The target was a bacterial co-chaperone DjlA N-terminal domain-containing protein.

Target sequence: MATTNDKEFRVKLETLSVSQQRQVAALFVQRVLGLSNDVRIKAALDMAMRADISDAELAVVSQAANTARVESYAQCGRDSDWNTQAGLFVAKAAVSCVRPDVEGQNLAWDAAMQVRVARTCEAASGDVTDHKEAEAQYAILDDFLSK

Starting binder sequence: DDEEIEEEIIELFDELLNMLLKIIKLIRKSGGNSKELIKKLKDLFMKVIELFSEFESSTDFSEVSKKVKDVYLKFKEFLREAKKYLKKKKKKNQ

The two are predicted to dock like this:
């Protein structure tokens, strides 16, 4: 049954294993990858797609992604430059893909939120009032679950 | 009920994203130099998003929900004031 709202979306996300949450999160972040030119972002996505991540590998990539987030936050401008702010939220979404699993938290939902903020910041830089990112995320999840 | 509170907060999140884009459009439609207003809007938006992140990691939904609702109301008030400012500017230019 197709996902049409966030209540349904969150219920389906809760059925995912941690590995599946990372993979789905990476698919969400790929939609906005072009809003960042930091190579640590793509490295995080590549790690998130792996089924057999060791704790040591995860810790290294997670630290690199968090460093990218911190550097992006420092670069986020005070003026009307929404594109720099979009990049910050891409970095935050990448961190969600590779952070250690915490019971009670869903990595894919956190990434989904950050991606929607990144897309909203991009839209704010242009003349767009609706980007429909949530609907795109519903389609990605439904396609992932159909396999 | 924690589930009802969570659903309400998620709906506020979606409303905030939509309201931001609508007010950006109104500011640009005014045609003036609204850099000051856009900067204030950007700063407020970042604060609101940080509170939603705190909500997602919280075990005390009642306390964090109050903070989120308070900042949401402040965001709505800011939008109301921005609309008032834009109306005055439009009348002055006529």
């Amino acid at each position: 049954m197709a996902t049409t709202n966030d209540k349904e979306f969150r219920v389906k996300l809760e059925t995912l294993s941690v590995s599946q949450q990372r993979q789905v999160a990476a698919l969400f972040v790929q939609r906005v990858l072009g809003l960042s030119n930091d190579v640590r972002i793509k490295a995080a996505l590549d790690m998130a797609m792996r089924a057999d991540i060791s704790d040591a590998e995860l810790a290294v990539v997670s630290q690199a992604a968090n460093t990218a987030r911190v550097e992006s936050y420092a670069q986020c401008g005070r003026d009307s430059d929404w594109n720099t702010q979009a990049g910050l939220f891409v970095a935050k979404a990448a961190v969600s893909c590779v952070r250690p699993d915490v019971e009670g938290q869903n990595l894919a939902w956190d990434a989904a939120m950050q991606v929607r903020v990144a897309r909203t910041c991009e839209a704010a830089s242009g003349d767009v009032t609706d980007h429909k990112e949530a609907e795109a995320q519903y389609a990605i999840l439904d396609d992932f679950l159909s396999k | 009920d924690d589930e009802e509170i969570e659903e309400e907060i998620i709906e506020l999140f979606d409303e905030l994203l939509n309201m931001l884009l609508k007010i950006i459009k109104l500011i640009r439609k005014s045609g003036g130099n609204s850099k000051e207003l856009i900067k204030k809007l950007k700063d407020l938006f970042m604060k609101v998003i940080e509170l939603f992140s705190e909500f997602e990691s919280s075990t005390d939904f009642s306390e964090v929900s109050k903070k989120v609702k308070d900042v949401y109301l402040k965001f709505k008030e800011f939008l109301r004031e921005a609309k008032k400012y834009l109306k005055k500017k439009k009348k002055k230019n006529q």

All structures and effects described here are model predictions, and none has been tested by experiment.

## Step 1: L21→V and E56→R

Changing L21→V and E56→R in the starting binder, the first template, produced a large predicted loss. L21, on binder helix 1, had nestled among the target's T120, A123, A124 and T129. E56, on helix 2, had hydrogen-bonded to target W109, close to the similarly charged D110. The variant could not be placed reliably, so neither change could be singled out.

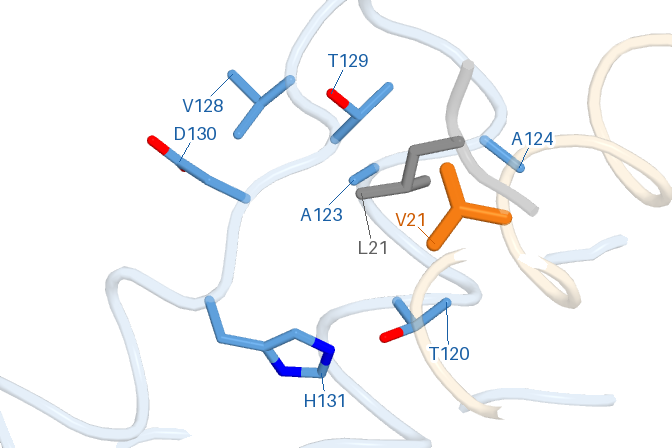
L21→V near target T120, A123, A124 and T129, with the old side chain gray, the new one orange and target residues blue. These views use one predicted model apiece and draw its polar contacts as dashes; the text goes by what most predictions agree on, which may be fewer bonds.

## Step 2: E7→A and L17→F

Together, E7→A and L17→F were computed to be strongly unfavorable. On helix 1, E7 had rested against target K7, and L17 against target T120. Alanine shortened one side chain and phenylalanine enlarged the other, but without a trustworthy binding geometry the cause remained open.

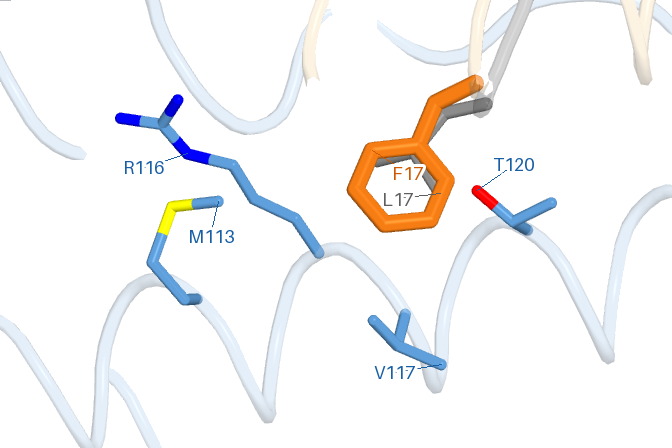
L17→F beside target M113, R116, V117 and T120.

## Step 3: D14→N and L17→Q

The helix 1 changes D14→N and L17→Q were predicted to stabilize the complex, and this variant became the template. D14 had formed a salt bridge with target R116 but also sat near the negative D6. Neutral N14 hydrogen-bonded to D6 instead. Q17 kept the leucine's contact with target T120 and added a hydrogen bond to it, while binder K42 gained one to the backbone of target D81. Relieved repulsion and better polar pairing may both have contributed.

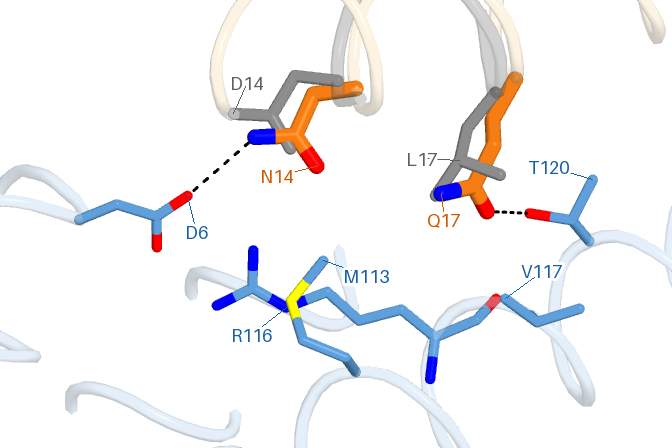
D14→N and L17→Q with target D6, M113, R116, V117 and T120.

## Step 4: F13→Q and L21→M

A large predicted loss followed F13→Q and L21→M, both on helix 1. F13 had lain against the target's hydrophobic M113 and V117, and L21 against the patch around T120 and A124. The changes put a polar amide at the first site and a more flexible chain at the second, and no dependable model of the complex emerged.

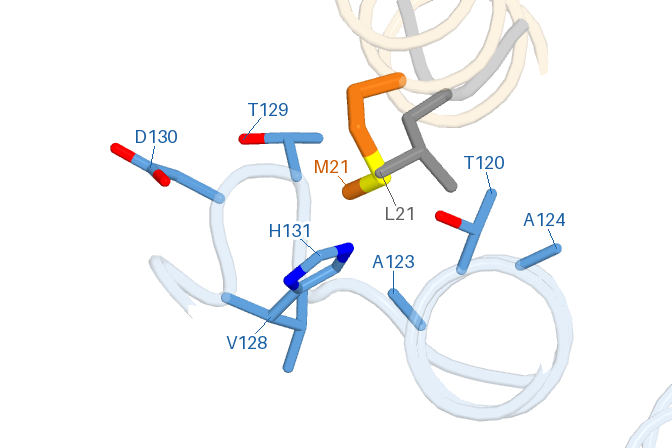
L21→M, overlaid on the template's pose, near target T120, A123, A124 and T129.

## Step 5: K42→E

On its own, K42→E on helix 2 was predicted to destabilize the complex severely. The lysine had hydrogen-bonded to target Q85 and the backbone of S80 and D81, while lying along W82. Glutamate touched D81 and W82 but made none of those bonds, and binder I10, I38 and F45 also lost contacts. A carboxylate cannot donate hydrogen bonds to backbone carbonyls, and its charge probably sat poorly beside D81.

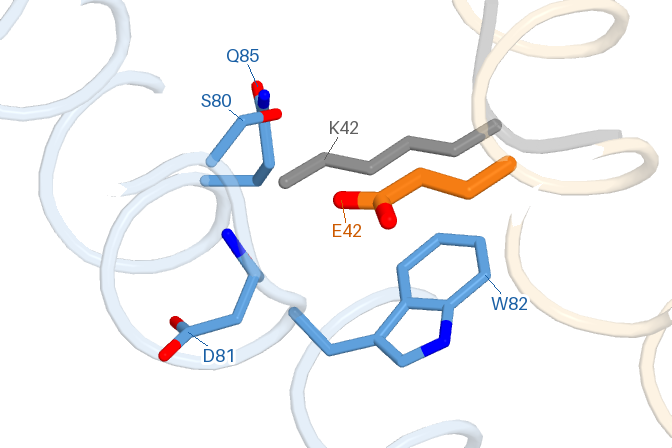
K42→E among target S80, D81, W82 and Q85.

## Step 6: Q17→E and R28→W

Combining Q17→E with R28→W on helix 1 was computed to be highly unfavorable. Q17 had hydrogen-bonded to target T120, and R28 to the backbone of target A124 and G126. Glutamate lacks the amide's donor group, and tryptophan lacks arginine's flexible reach. Either could have mattered, since the variant's position on the target was uncertain.

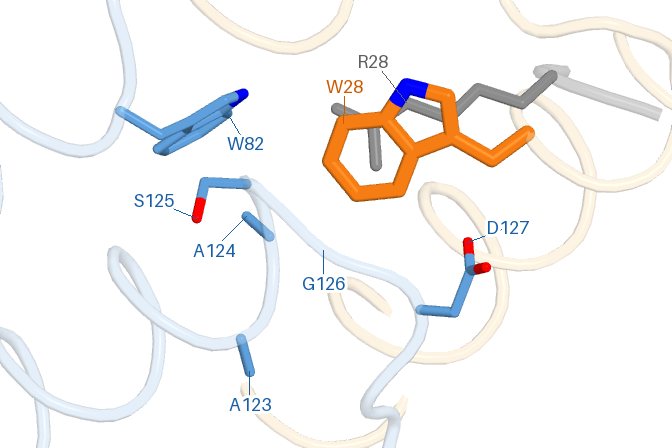
R28→W, overlaid on the template's pose, near target W82, A124 and G126.

## Step 7: L21→F and I38→V

The pair L21→F and I38→V brought a steep predicted loss, with no credible docking arrangement. Phenylalanine added bulk where L21 had met target A123 and A124, while valine shortened the helix 2 residue that had touched target W82. Every replacement of L21 so far had fared badly, which suggested a preference for leucine's shape, although each had come with a second change.

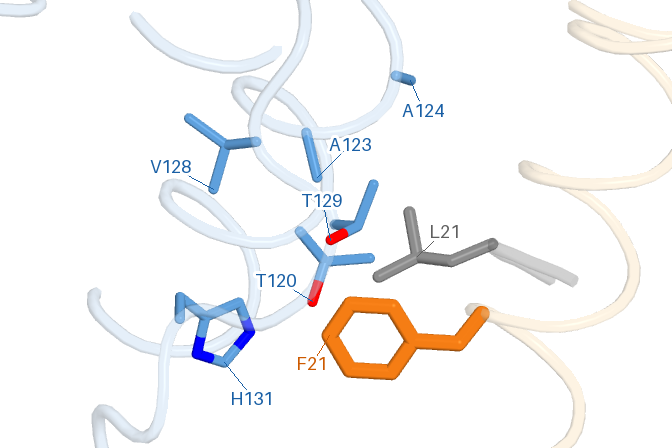
L21→F near target T120, A123, A124 and T129.

## Step 8: E6→K

Reversing a charge early in helix 1 with E6→K was computed to be roughly neutral, and the template was retained. A salt bridge with target R10 gave way to neighboring positive charges, and binder I38 lost touch with target W82. The salt bridge apparently contributed little, perhaps because water screens charges at the edge of an interface.

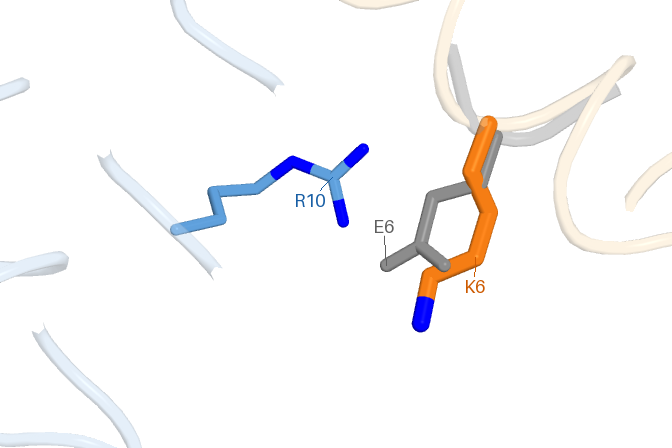
E6→K beside target R10.

## Step 9: N18→K and K25→Q

With N18→K and K25→Q on helix 1 came a predicted gain, and both were carried into the template. N18 had made no persistent contact, whereas K18 formed a salt bridge with target D130. K25 had leaned on target T129; Q25 kept that contact, reached D127 and hydrogen-bonded to the backbone of G126. Fuller engagement of this acidic loop was the likely benefit, though the two contributions could not be separated.

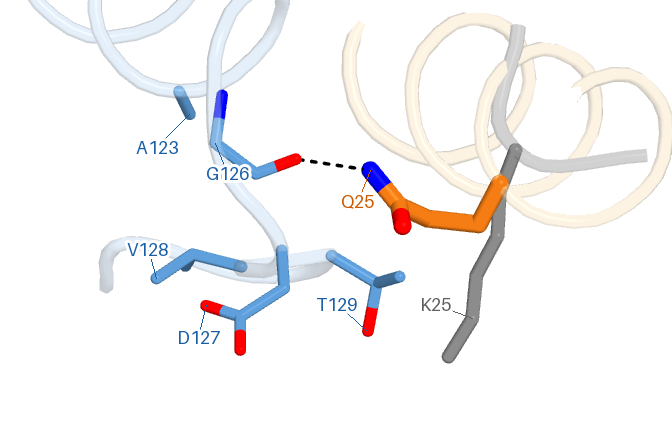
K25→Q with target A123, G126, D127, V128 and T129.

## Step 10: R28→M and F45→V

R28→M on helix 1 and F45→V on helix 2 were predicted to destabilize the complex substantially. M28 touched target W82 and A124 but gave up arginine's hydrogen bond to the A124 backbone. F45 had covered target V117 and T120, whereas the smaller valine met only F89. Binder L20 and Q25 gained contacts, but E6, I10 and F13 lost some, suggesting that the disturbance spread along helix 1.

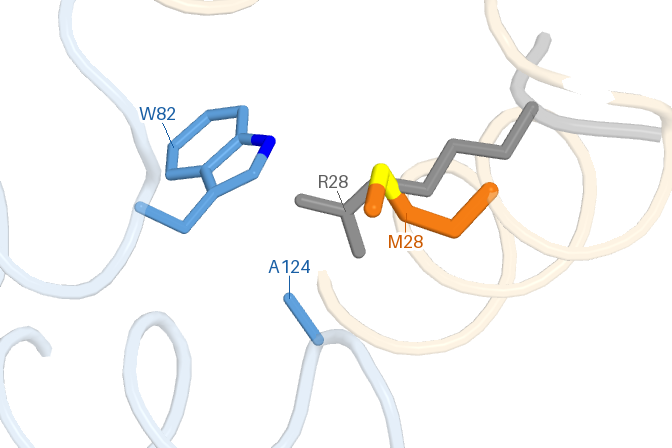
R28→M near target W82 and A124, with the template overlaid on the variant's pose.

## Step 11: N14→L

The single change N14→L was computed to be unfavorable. In the template, the asparagine hydrogen-bonded to both D6 and R116 of the target; leucine settled against M113 instead. Binder E6, E7 and I10 lost contacts as well, although binder E50 found a hydrogen bond to target Y73. An amide, able to donate and accept, seemed better suited to a site between opposite charges.

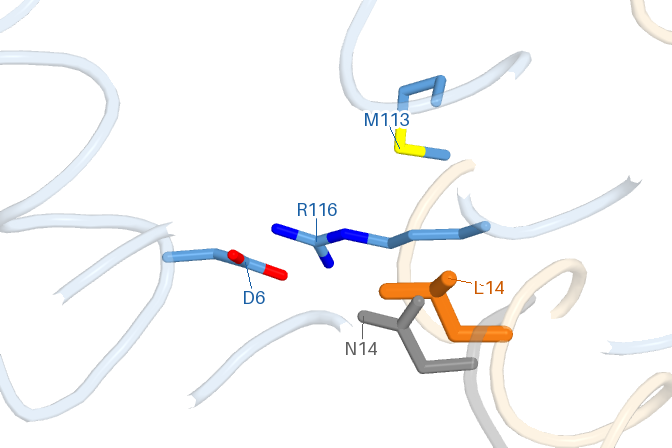
N14→L with target D6, M113 and R116.

## Step 12: F13→Q

Made alone, F13→Q caused a large predicted loss. The ring had covered target M113 and V117, but glutamine found no lasting partner, and binder E6, N14 and K42 also lost interactions. This hydrophobic patch appeared to need a large nonpolar side chain, and the change could by itself have accounted for the outcome of step 4.

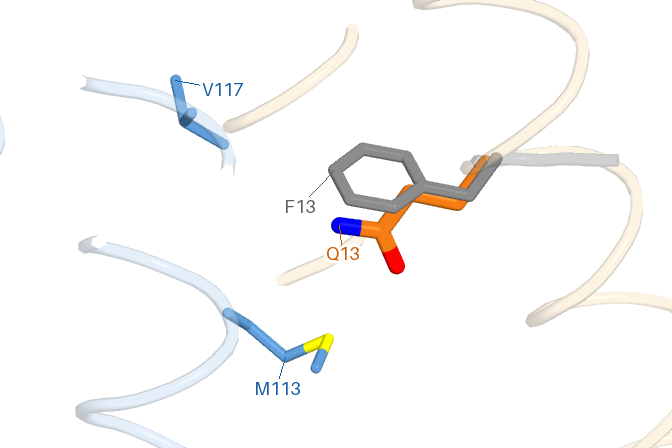
F13→Q opposite target M113 and V117.

## Step 13: I10→M

Though chemically conservative, I10→M on helix 1 was computed to be very unfavorable. Isoleucine had fitted against target D6, R10 and W109. Methionine kept W109 but left the other two for M113, and the hydrogen bond from binder N14 to target R116 was among the interactions lost nearby. The branched shape probably mattered as well as hydrophobicity.

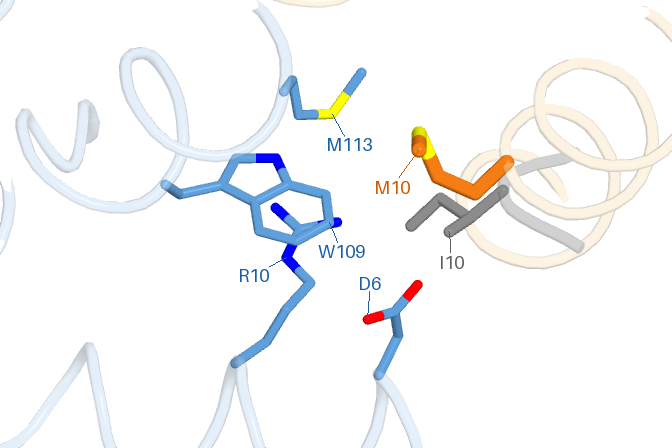
I10→M among target D6, R10, W109 and M113.

## Step 14: F13→V and R28→T

Introducing F13→V and R28→T was predicted to destabilize the complex sharply. Valine no longer held target M113 and V117, and threonine lacked arginine's bond to the backbone of target A124. The binder shifted, and its E6, E7 and I10 lost contacts with target K7 and R10. Both replacements were probably too short, although their effects were not isolated.

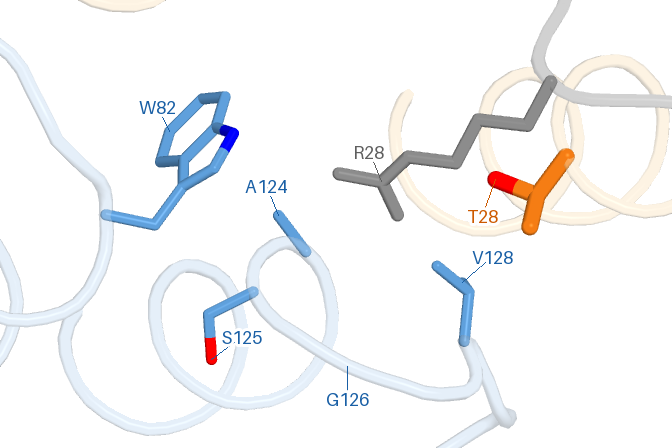
R28→T near target W82, A124, S125, G126 and V128.

## Step 15: N14→D and I49→F

Restoring aspartate with N14→D, together with I49→F on helix 2, gave a predicted loss. D14 had no stable partner, so the hydrogen bonds to target D6 and R116 disappeared. F49 kept isoleucine's contacts with target F89 and V117 and extended to K92, but binder K42 lost its bonds to the backbone of target S80 and D81. Renewed repulsion from D6, the ring's bulk, or both could have been responsible.

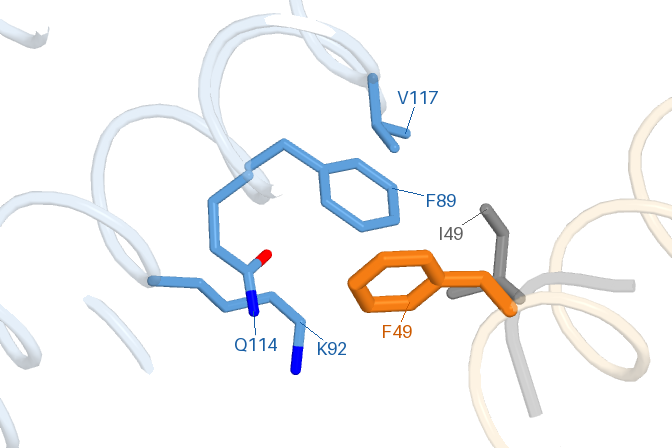
I49→F with target F89, K92, Q114 and V117.

## Step 16: N14→L and F52→L

Pairing N14→L with F52→L on helix 2 was computed to be strongly unfavorable. L14 again traded hydrogen bonds with target D6 and R116 for contact with M113. F52 had rested on M113, but L52 met target F89, and the binder adopted a different orientation. The loss exceeded that of N14→L alone, suggesting that the ring at 52 helped seat the binder.

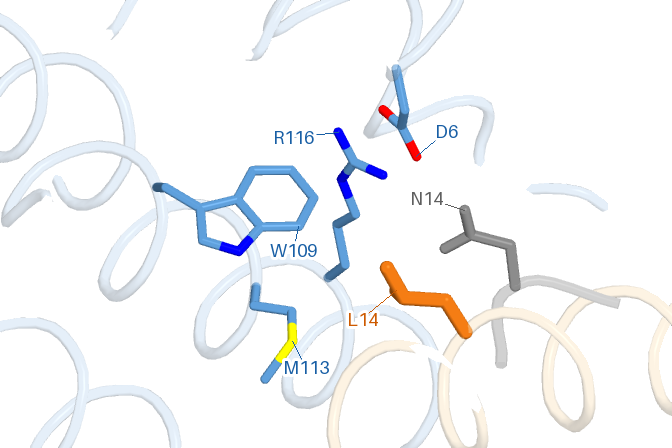
N14→L with target D6, W109, M113 and R116.

## Step 17: I49→V

Trimming a side chain with I49→V was predicted to stabilize the complex, and the change was kept. Valine touched target F89 and V117 just as isoleucine had, so the contacts did not explain the gain. A smaller residue may have let helix 2 settle more comfortably, which would also be consistent with the result for phenylalanine.

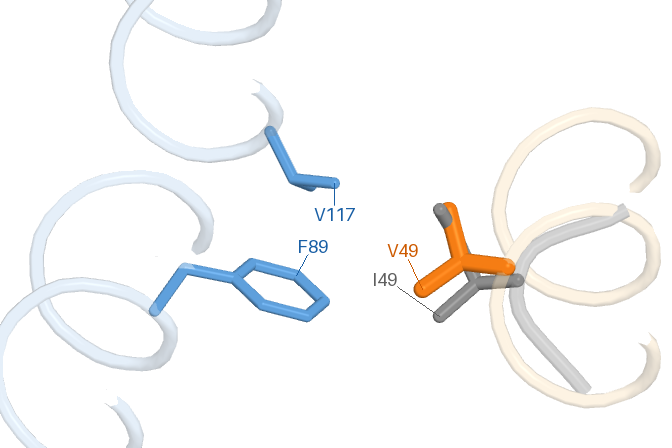
I49→V against target F89 and V117.

## What this target wants from a binder

The best design combined D14→N, L17→Q, N18→K, K25→Q and I49→V. It showed a large predicted gain over the starting binder, with a confidently modelled interface.

Final binder sequence: DDEEIEEEIIELFNELQKMLLKIIQLIRKSGGNSKELIKKLKDLFMKVVELFSEFESSTDFSEVSKKVKDVYLKFKEFLREAKKYLKKKKKKNQ

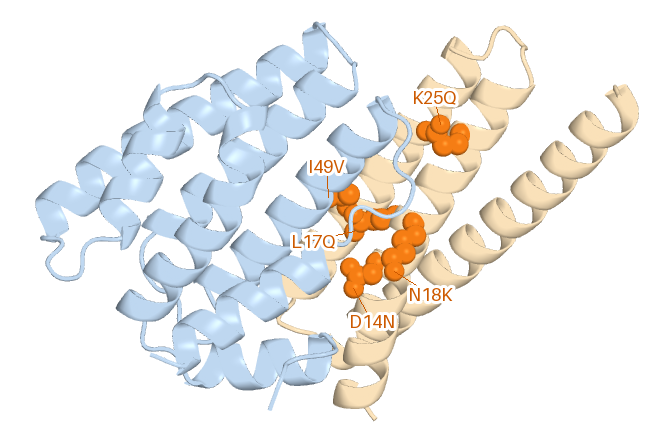
The final complex, with the target pale blue, the binder pale orange and side chains that differ from the start as orange spheres.

The predictions favored a closely fitted hydrophobic center. Single changes supported branched I10 against target W109, aromatic F13 over target M113 and V117, and small V49 against target F89 and V117. Binder L21, F45 and F52 also appeared worth keeping, though they were only changed alongside other residues.

Around that center, the predictions favored matched polar groups: an amide at binder position 14 between target D6 and R116, and lysine at 42 beside target S80 and W82. Paired changes pointed to Q17 at target T120, K18 at D130, and Q25 and R28 along the backbone around A124 and G126.

The changes to avoid, on these predictions, were a negative charge at binder position 42, leucine and probably aspartate at 14, methionine at 10, and a polar or probably a small residue at 13. The charge at binder position 6 seemed to matter little, despite its modelled salt bridge.